# Designing a minibinder against a Rhinella marina lipocalin

The target is a lipocalin from Rhinella marina.

Target sequence: DVPIQPDFQEDKILGKWYGIGLASNSNWFQSKKQQLKMCTTVITPTADGNLDVVATFPKLDRCEKKSMTYIKTEQPGRFLSKSPRYGSDHVIRVVESNYDEYTLMHTIKTKGNEVNTIVSLFGRRKTLSPELLDKFQQFAKEQGLTDDNILILPQTDSCMSEV

Starting minibinder: QSLPEQLDDASDEQAKVINEFRKGKISKEKGIKIAESLIKERESLIKKAEALEGKMSSKEEEEWRKNAISDGKDIVYIARELIKKYRNQ

Predicted complex (target, then binder):
């Protein structure tokens, strides 16, 4: 079982986050790993009590936005989301967050019988301490991911002013 | 099989081939041929997906369409860079 932040406070997760680390065993991740860079993510509440999550990704010639709705479940810190990829469902868990510095997330993507693990590290600032980077990498390994599956996202000034 | 399923299956297969290509498991000449084939195949699928603009039955399907196009463009870019790399060797 994947742990969830105790006494998760949803209102404190809102606002802007930088993508600091990403780890996954999917072929998608492996194929794109060398092109991935730091992104920004803005989390806002919806009128019906869910979360809008808008990520902005730097591409070579543009800033590409992707949006998802995180649907609350009865377990605080656990969300469901419809995947941007066909036929995939995401179960998202906020594993650990101190709200004003970092958030560690775990996502299971399921398509039929195929299951992929995604571990994400977000920061309020573009840099996080070596201890937090190590925590992310150690957690990813505990989830069965290898060093080859783990990426500290290269920093960029592109697309970082999005809110 | 629907077009979104075709796009996802193609993405998964093409990602595996790109990964093998990068690890040097495919010869230079064969790798270039495979990369050129990947570009042609994906550009055809992108054109089909672009032609469906305004024709999707739900917001969810439109998001899938947009993501498939974006993923396809990424794969085409990666394949072209690999061809450049091998031709400069």
């Amino acid at each position: 079982d994947v742990p969830i932040q105790p006494d998760f406070q949803e209102d404190k997760i809102l606002g802007k986050w930088y993508g600091i680390g990403l780890a996954s065993n999917s072929n998608w991740f492996q194929s794109k790993k060398q092109q991935l860079k730091m992104c920004t993510t803005v989390i806002t509440p919806t009128a019906d009590g869910n979360l809008d999550v808008v990520a902005t990704f730097p591409k070579l010639d543009r800033c590409e936005k992707k949006s998802m709705t995180y649907i609350k479940t009865e377990q605080p810190g656990r969300f469901l989301s419809k995947s941007p990829r066909y036929g995939s469902d995401h179960v998202i868990r906020v594993v650990e967050s101190n709200y004003d510095e970092y958030t560690l997330m775990h996502t299971i993507k399921t398509k039929g019988n195929e299951v992929n693990t995604i571990v994400s590290l977000f920061g309020r600032r573009k840099t996080l301490s070596p201890e937090l980077l190590d925590k992310f990498q150690q957690f990813a390994k505990e989830q069965g991911l290898t060093d080859d599956n783990i990426l500290i996202l290269p920093q960029t000034d592109s697309c970082m002013s999005e809110v | 099989q629907s077009l979104p399923e075709q796009l996802d299956d193609a993405s998964d297969e093409q990602a595996k081939v790109i990964n093998e290509f990068r690890k040097g498991k495919i010869s230079k000449e064969k790798g270039i041929k495979i990369a050129e084939s990947l570009i042609k195949e994906r550009e055809s699928l992108i054109k089909k997906a672009e032609a469906l603009e305004g024709k999707m039955s739900s917001k969810e399907e439109e998001e899938w369409r947009k993501n498939a196009i974006s993923d396809g463009k990424d794969i085409v870019y990666i394949a072209r860079e690999l061809i450049k790399k091998y031709r400069n060797q």

All structures and binding effects described here come from computation, not from measurement.

## Charged and polar positions on helices 1 and 3

What happens when D74H puts a histidine into the binder's helix 3?

Result: The mutation is predicted to be harmful. Asp74 packs against the target's Lys32 and forms salt bridges with both Lys32 and Lys59. With histidine, the binder cannot be placed reliably on the target. A bulkier, mostly neutral ring is probably a poor substitute for a carboxylate between two positive charges. The starting design remains the running best.

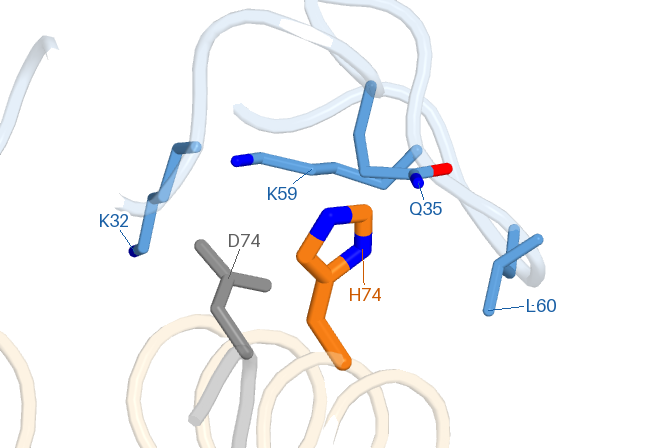
D74H near the target's Lys32, Gln35, Lys59 and Leu60, with the old side chain in gray, the new one in orange and target residues in blue. The close-ups each come from a single predicted structure, whose polar contacts are dashed; the text follows the consensus of the predictions, so the two can differ.

Does the same kind of residue matter in helix 1, where D12T replaces another aspartate?

Result: This step is predicted to be harmless, but offers no gain and is not kept. Asp12 pairs with the target's Arg85 while sitting close to the like-charged Glu114. Threonine only grazes Glu114, so losing an attraction may be offset by losing a repulsion. The binder also shifts: its Asp71 leaves Arg85, while its Asn67 gains contacts with the target's Glu64 and Lys65.

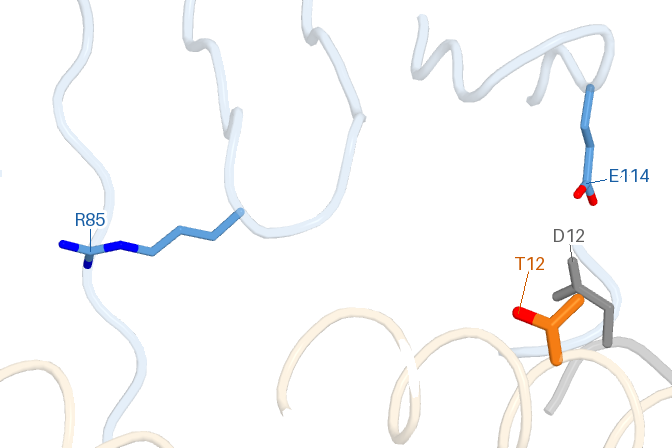
D12T beside the target's Arg85 and Glu114.

How does the binder respond to E63D/Y77F, two conservative mutations in helix 3?

Result: The pair is predicted to be neutral and is left out. Glu63 only brushes the target's Ser67 and Pro84, and the shorter aspartate makes no lasting contact. Tyr77 lightly touches the target's Gln35 and Leu60, whereas phenylalanine packs against Leu60. That nonpolar contact comes with no overall gain, and the binder's Asp71 again loses its bridge to Arg85.

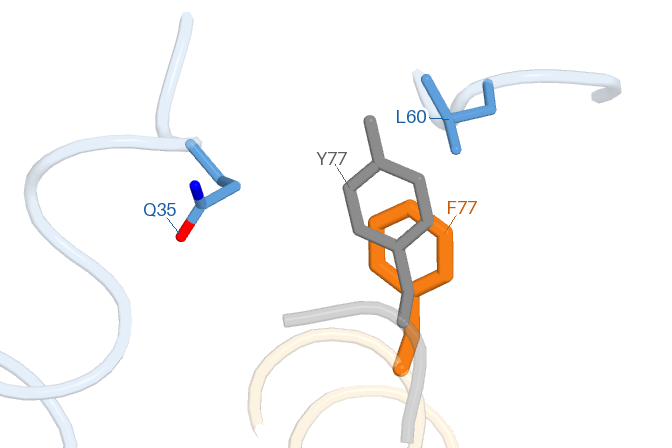
Y77F with the target's Gln35 and Leu60.

What if D12E keeps the charge at binder position 12 but lengthens the side chain?

Result: Predicted to be harmless, this mutation also leaves the running best unchanged. Glu12 stays near the target's Glu114 and loses the bridge to Arg85, as does the binder's Asp71. Since the like charge remains this time, relief of repulsion cannot explain both variants. More likely, these Arg85 bridges contribute little.

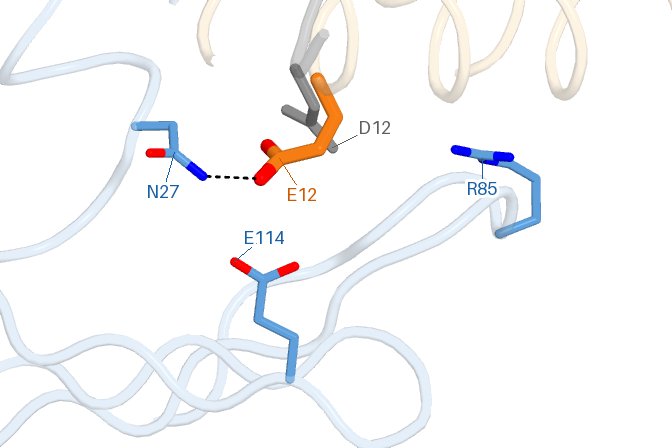
D12E among the target's Asn27, Arg85 and Glu114.

What does N19D/Y77F do, adding a negative charge to helix 1 alongside the phenylalanine in helix 3?

Result: The combination is predicted to be harmful and is dropped. Asn19 packs against the target's Gln30 and Ser31 and hydrogen-bonds to the Ser31 backbone, but the variant has no dependable binding pose. Y77F was tolerated in an earlier pair, so suspicion falls on N19D, although it is not tested alone. Aspartate lacks the amide that lets asparagine donate a hydrogen bond.

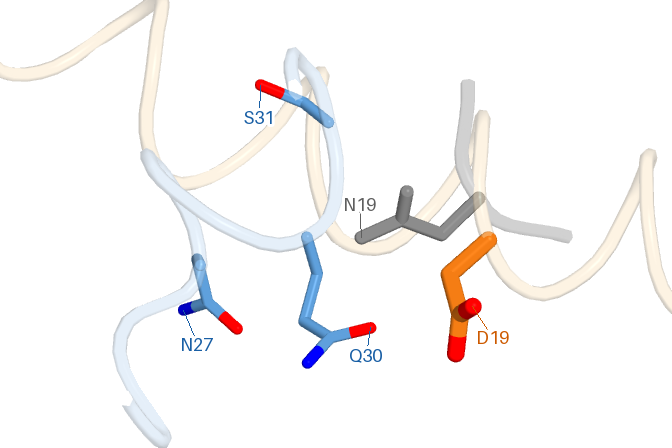
N19D facing the target's Asn27, Gln30 and Ser31.

## In and around the target's helical patch

What comes of Q14M, which swaps a polar side chain in helix 1 for a nonpolar one?

Result: The mutation is predicted to be helpful, and the variant becomes the running best. Neither Gln14 nor Met14 holds a contact with the target. The binder's Asp12 is no longer close to the target's Glu114, but the contacts do not clearly explain the gain. Methionine may favor the binder's own helical fold.

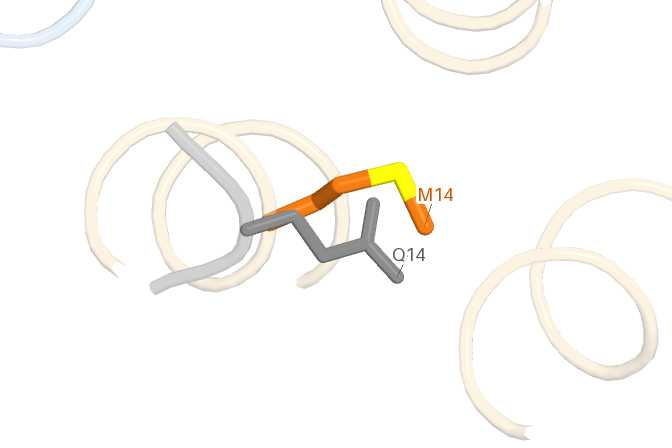
Q14M, with no target residue near enough to be drawn.

Further along helix 1, how does I18K fare?

Result: It is predicted to be very harmful and is not carried forward. In the running best, Ile18 only skims the target's Ser31, yet with lysine no reliable pose emerges. So light a contact hardly accounts for the effect. Isoleucine may support the binder's own packing, or a positive charge may be unwelcome near the target's lysine-rich helical patch.

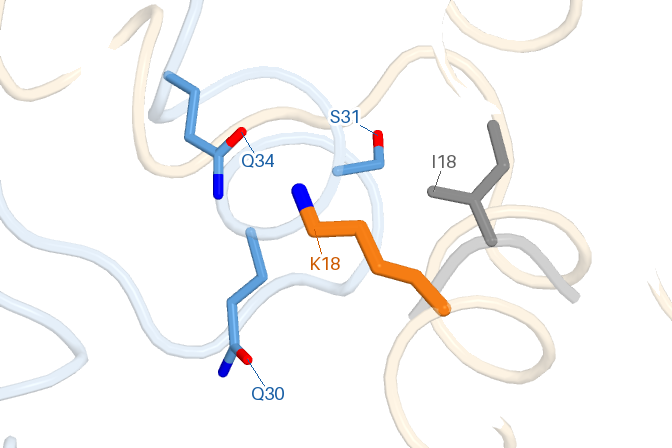
I18K laid onto the earlier design's pose, near the target's Gln30, Ser31 and Gln34.

What is the effect of E60I/I78A, at opposite ends of the binder's helix 3?

Result: Together they are predicted to be very harmful, and neither is kept. Glu60 forms a salt bridge with the target's Lys82, while isoleucine there merely grazes the target's Pro84 and Tyr86. Ile78 packs against the target's Lys32 and Gln35, while alanine only brushes Ser31 and Gln35. The binder's Glu5 also loses its packing on the target's Tyr86. A charge pair and a packing contact disappear at the mutated sites, so the blame cannot be assigned to either mutation.

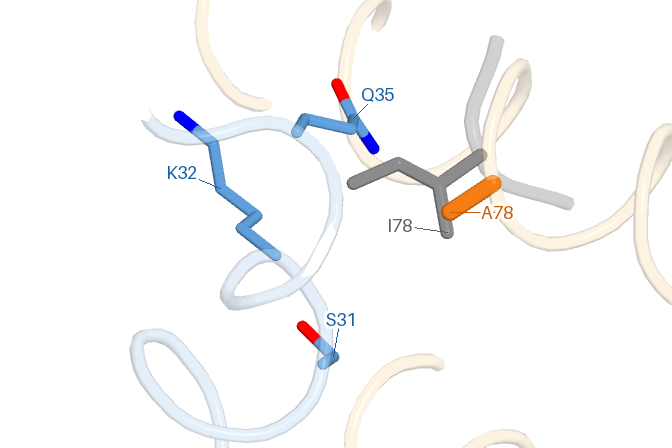
I78A next to the target's Ser31, Lys32 and Gln35.

What follows when R22E reverses a charge in helix 1?

Result: The reversal is predicted to be harmful, so Arg22 stays. Arginine hydrogen-bonds to the backbone of the target's Gln30 and Ser31, whereas glutamate makes only glancing contact with Gln30. Backbone carbonyls need a hydrogen-bond donor, which probably explains why a long arginine suits this spot and a carboxylate does not.

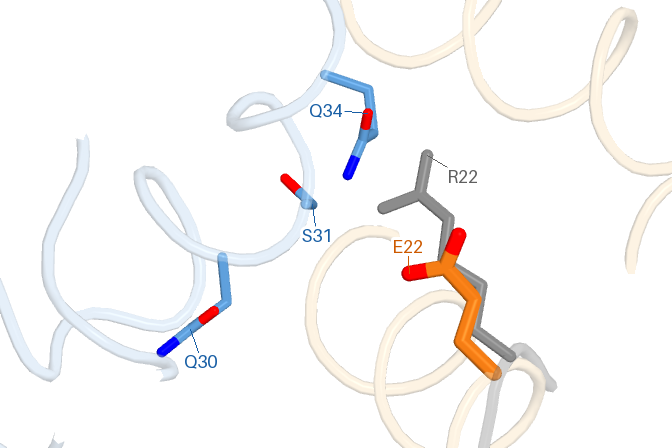
R22E by the target's Gln30, Ser31 and Gln34.

## Side-chain size and shape along the binding face

How does W64F, a smaller aromatic ring in helix 3, change the picture?

Result: This step is predicted to be helpful and joins Q14M in the running best. Trp64 packs against the target's Pro84, Arg85 and Tyr86, while Phe64 has no persistent target contact in this model. The binder's Asp8 trades a backbone hydrogen bond with Arg85 for a salt bridge with the target's Lys111, and Asp12 loses its Arg85 bridge. The smaller ring may let the binder settle differently against this loop, so fewer contacts at one position need not mean a poorer design.

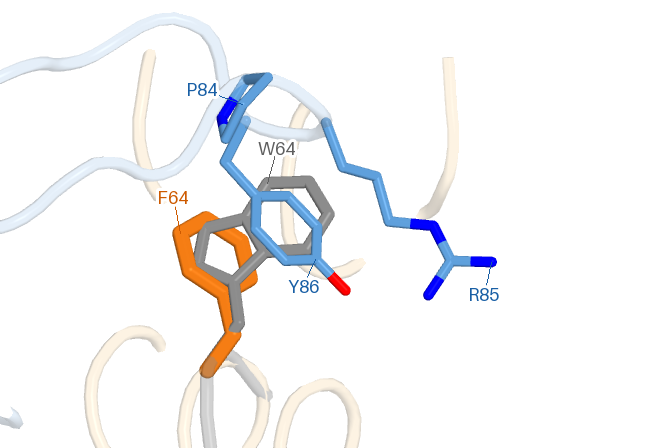
W64F beside the target's Pro84, Arg85 and Tyr86.

What about N19I/I78L, which changes one residue each in helices 1 and 3?

Result: The pair is predicted to be harmful and is set aside. Asn19 now hydrogen-bonds to the target's Asn27 and to the backbone of Asn27 and Ser31. Isoleucine packs in the same place but cannot make those bonds. Leu78 keeps the contacts of Ile78 with Lys32 and Gln35, while the binder's Asp12 loses a bridge to Lys111. The missing hydrogen bonds are a plausible cost, but this step cannot separate the two mutations.

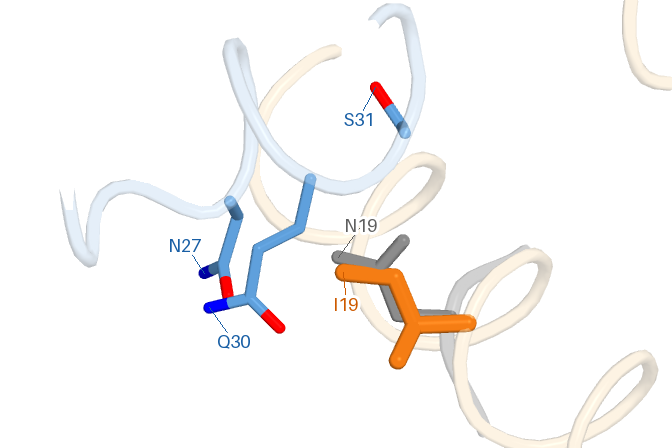
N19I with the target's Asn27, Gln30 and Ser31.

What does I78L do by itself?

Result: Alone, it is also predicted to be harmful, and Ile78 is retained. Both isomers pack against the target's Lys32 and Gln35, so the contacts do not explain the difference. The branching of isoleucine may fit better, against either the target or the binder's own helices. It also means the previous outcome cannot be pinned on N19I.

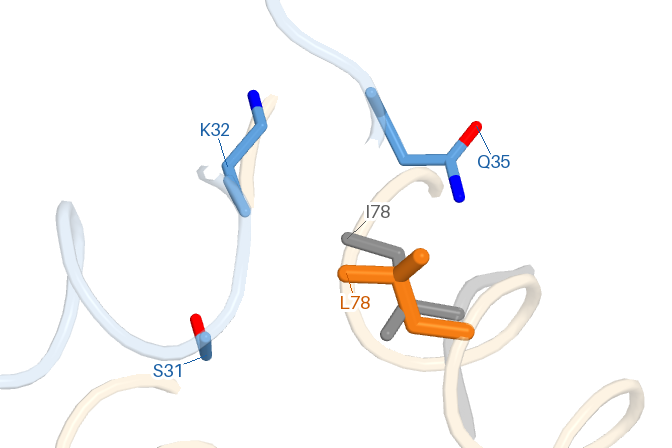
I78L against the target's Ser31, Lys32 and Gln35.

What happens when A15G removes a single methyl group from helix 1?

Result: This small mutation is predicted to be very harmful and is discarded. Ala15 packs against the target's Asn27, whereas glycine loses that contact and only brushes Ser31. The binder's Asp12 also comes near the target's Glu114 again. The methyl group probably fills a close-fitting space, and glycine tends to loosen a helix as well.

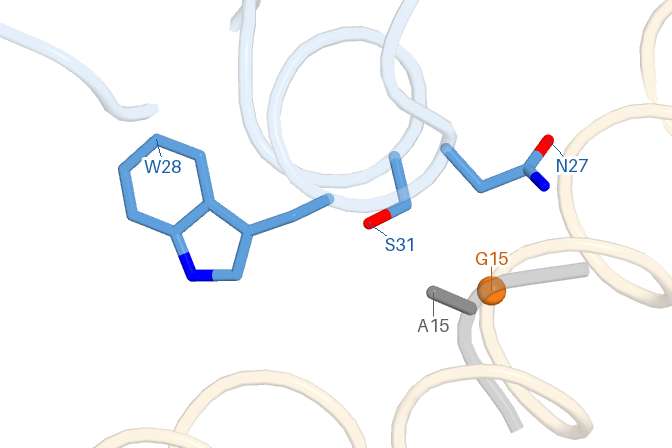
A15G near the target's Asn27, Trp28 and Ser31.

How does Y86L play out, near the end of the binder's own helix 3?

Result: The mutation is predicted to be harmful, so the tyrosine stays. Neither side chain has a stable contact with the target, and the interface offers no explanation. The ring may help hold the binder's fold together.

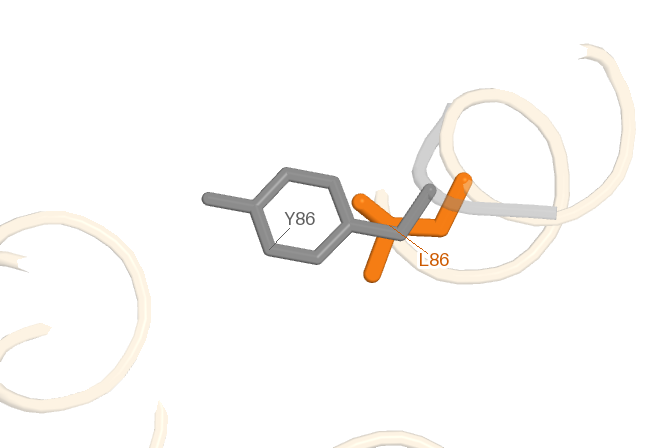
Y86L in the binder, with no target residue within drawing range.

And Y77D, which turns an aromatic residue of helix 3 into an acid?

Result: It is predicted to be harmless, though with no benefit it is not adopted. Tyr77 packs against the target's Leu60 in the running best, and aspartate gives up that contact. Elsewhere, the binder's Lys59 gains a salt bridge with the target's Asp52, while the binder's Asp71 loses one with Lys32. Taken with the phenylalanine variant, this suggests that packing on Leu60 is optional.

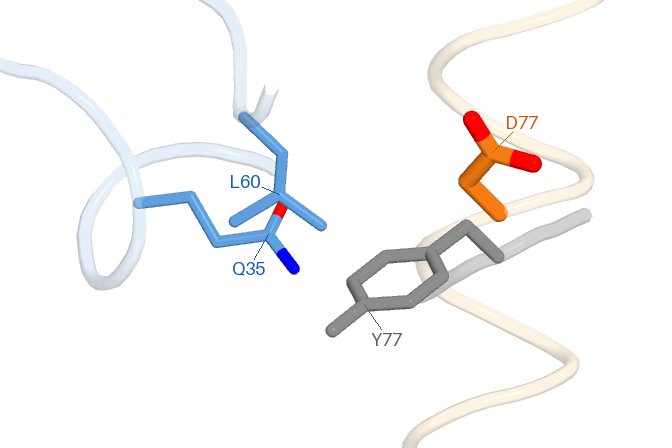
Y77D with the target's Gln35 and Leu60.

## Helix 2 and the binding helices

What results from E29S/I78L, which pairs the leucine with a mutation in helix 2?

Result: This combination is predicted to be harmful and is not kept. Binder position 29 has no regular target contact as glutamate or serine, and Leu78 still packs against Lys32 and Gln35. The binder's Arg22 loses its bond to the Gln30 backbone, and Asp71 its bridge to Lys32. I78L alone could account for the outcome, and E29S does not rescue it.

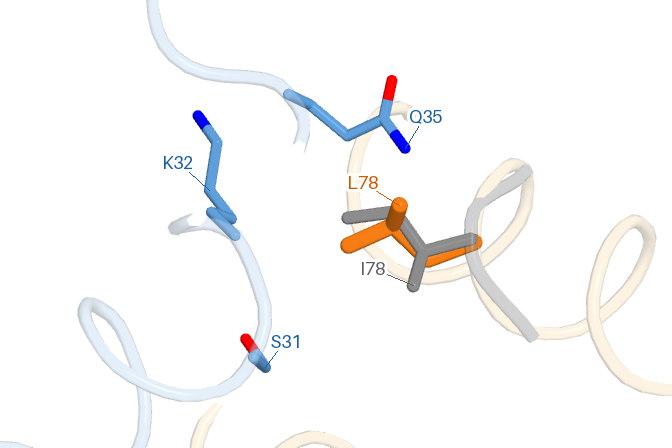
I78L, from the E29S/I78L variant, beside the target's Ser31, Lys32 and Gln35.

Back in helix 1, how does the larger side chain of A15L fare?

Result: It is predicted to be very harmful, so Ala15 remains. Leucine keeps the contact with the target's Asn27 and also reaches Trp28, but its neighbors lose out. The binder's Lys16 comes off Asn27, and Asn19 loses its packing on Gln30 and its bond to the Ser31 backbone. Leucine probably props the helix away from the target. With glycine also faring badly, the space seems sized for alanine.

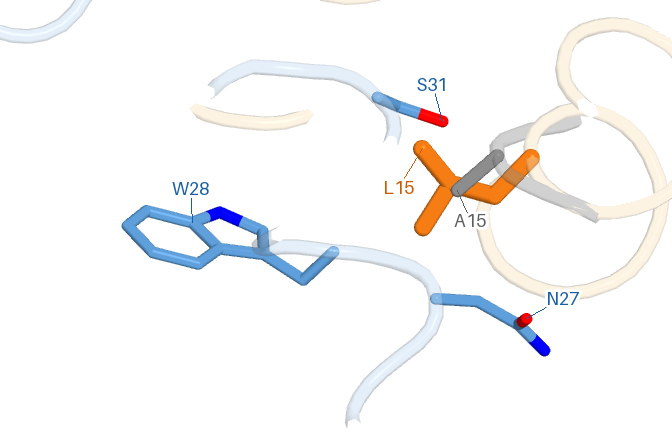
A15L among the target's Asn27, Trp28 and Ser31.

What does Q6R/R42Q do, adding an arginine to helix 1 and removing one from helix 2?

Result: The pair is predicted to be helpful and enters the running best. Neither position holds a target contact before or after. However, the binder's Ser2 now packs against the target's Tyr86 and its Phe64 against Gly87, while Asp71 loses its bridge to Lys32. The gain may come indirectly from better seating on that loop, and neither mutation can be credited alone.

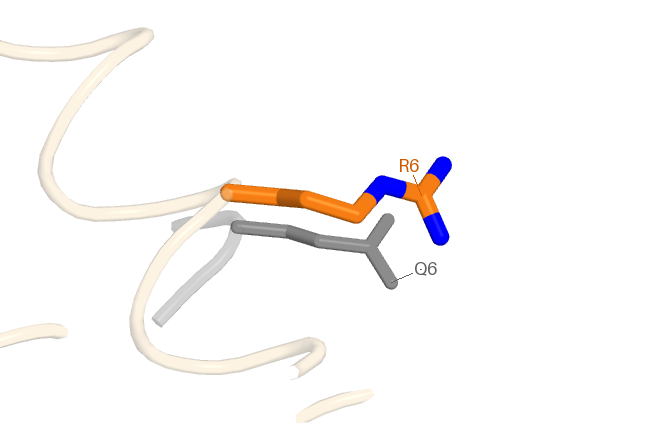
Q6R, shown without target residues because none lies close enough.

## The whole interface

The overall best design carries Q6R/Q14M/R42Q/W64F. It is predicted to be a large improvement on the start, and its interface is modelled with confidence.

Final minibinder: QSLPERLDDASDEMAKVINEFRKGKISKEKGIKIAESLIKEQESLIKKAEALEGKMSSKEEEEFRKNAISDGKDIVYIARELIKKYRNQ

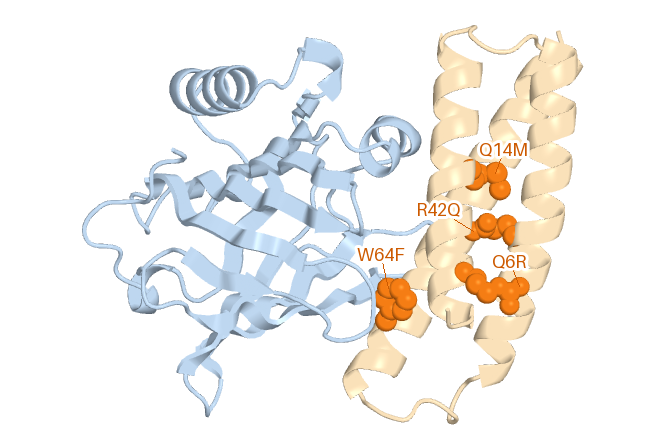
The final complex, with the target in pale blue, the binder in pale orange and side chains that differ from the start as orange spheres.

The predictions favor a close fit to the target's helical patch from Asn27 to Gln35. On the binder's helix 1, that means alanine at position 15, isoleucine at 18 and a hydrogen-bond donor such as arginine at 22. Asn19 bonds to the target's Asn27 and Ser31 and looks worth keeping, though it was only changed in pairs. On helix 3, they favor Asp74 between the target's Lys32 and Lys59, and Ile78 against Lys32 and Gln35.

Around this core, the modelled binder presents acids to the target's lysines: Asp8, Asp9 and Asp12 meet Lys111, and Asp71 meets Lys66. The target's Tyr86 loop receives the binder's Ser2, Glu5 and Phe64, with phenylalanine favored over tryptophan. Binder positions 12 and 77 tolerate the substitutions tried.

The predictions argue against shrinking or enlarging Ala15, putting lysine at 18 or glutamate at 22, removing the acid at 74, and using leucine at 78 or 86. They also favor attention to residues off the interface, since Met14 and the Arg6/Gln42 pair improve the design without steady target contacts of their own.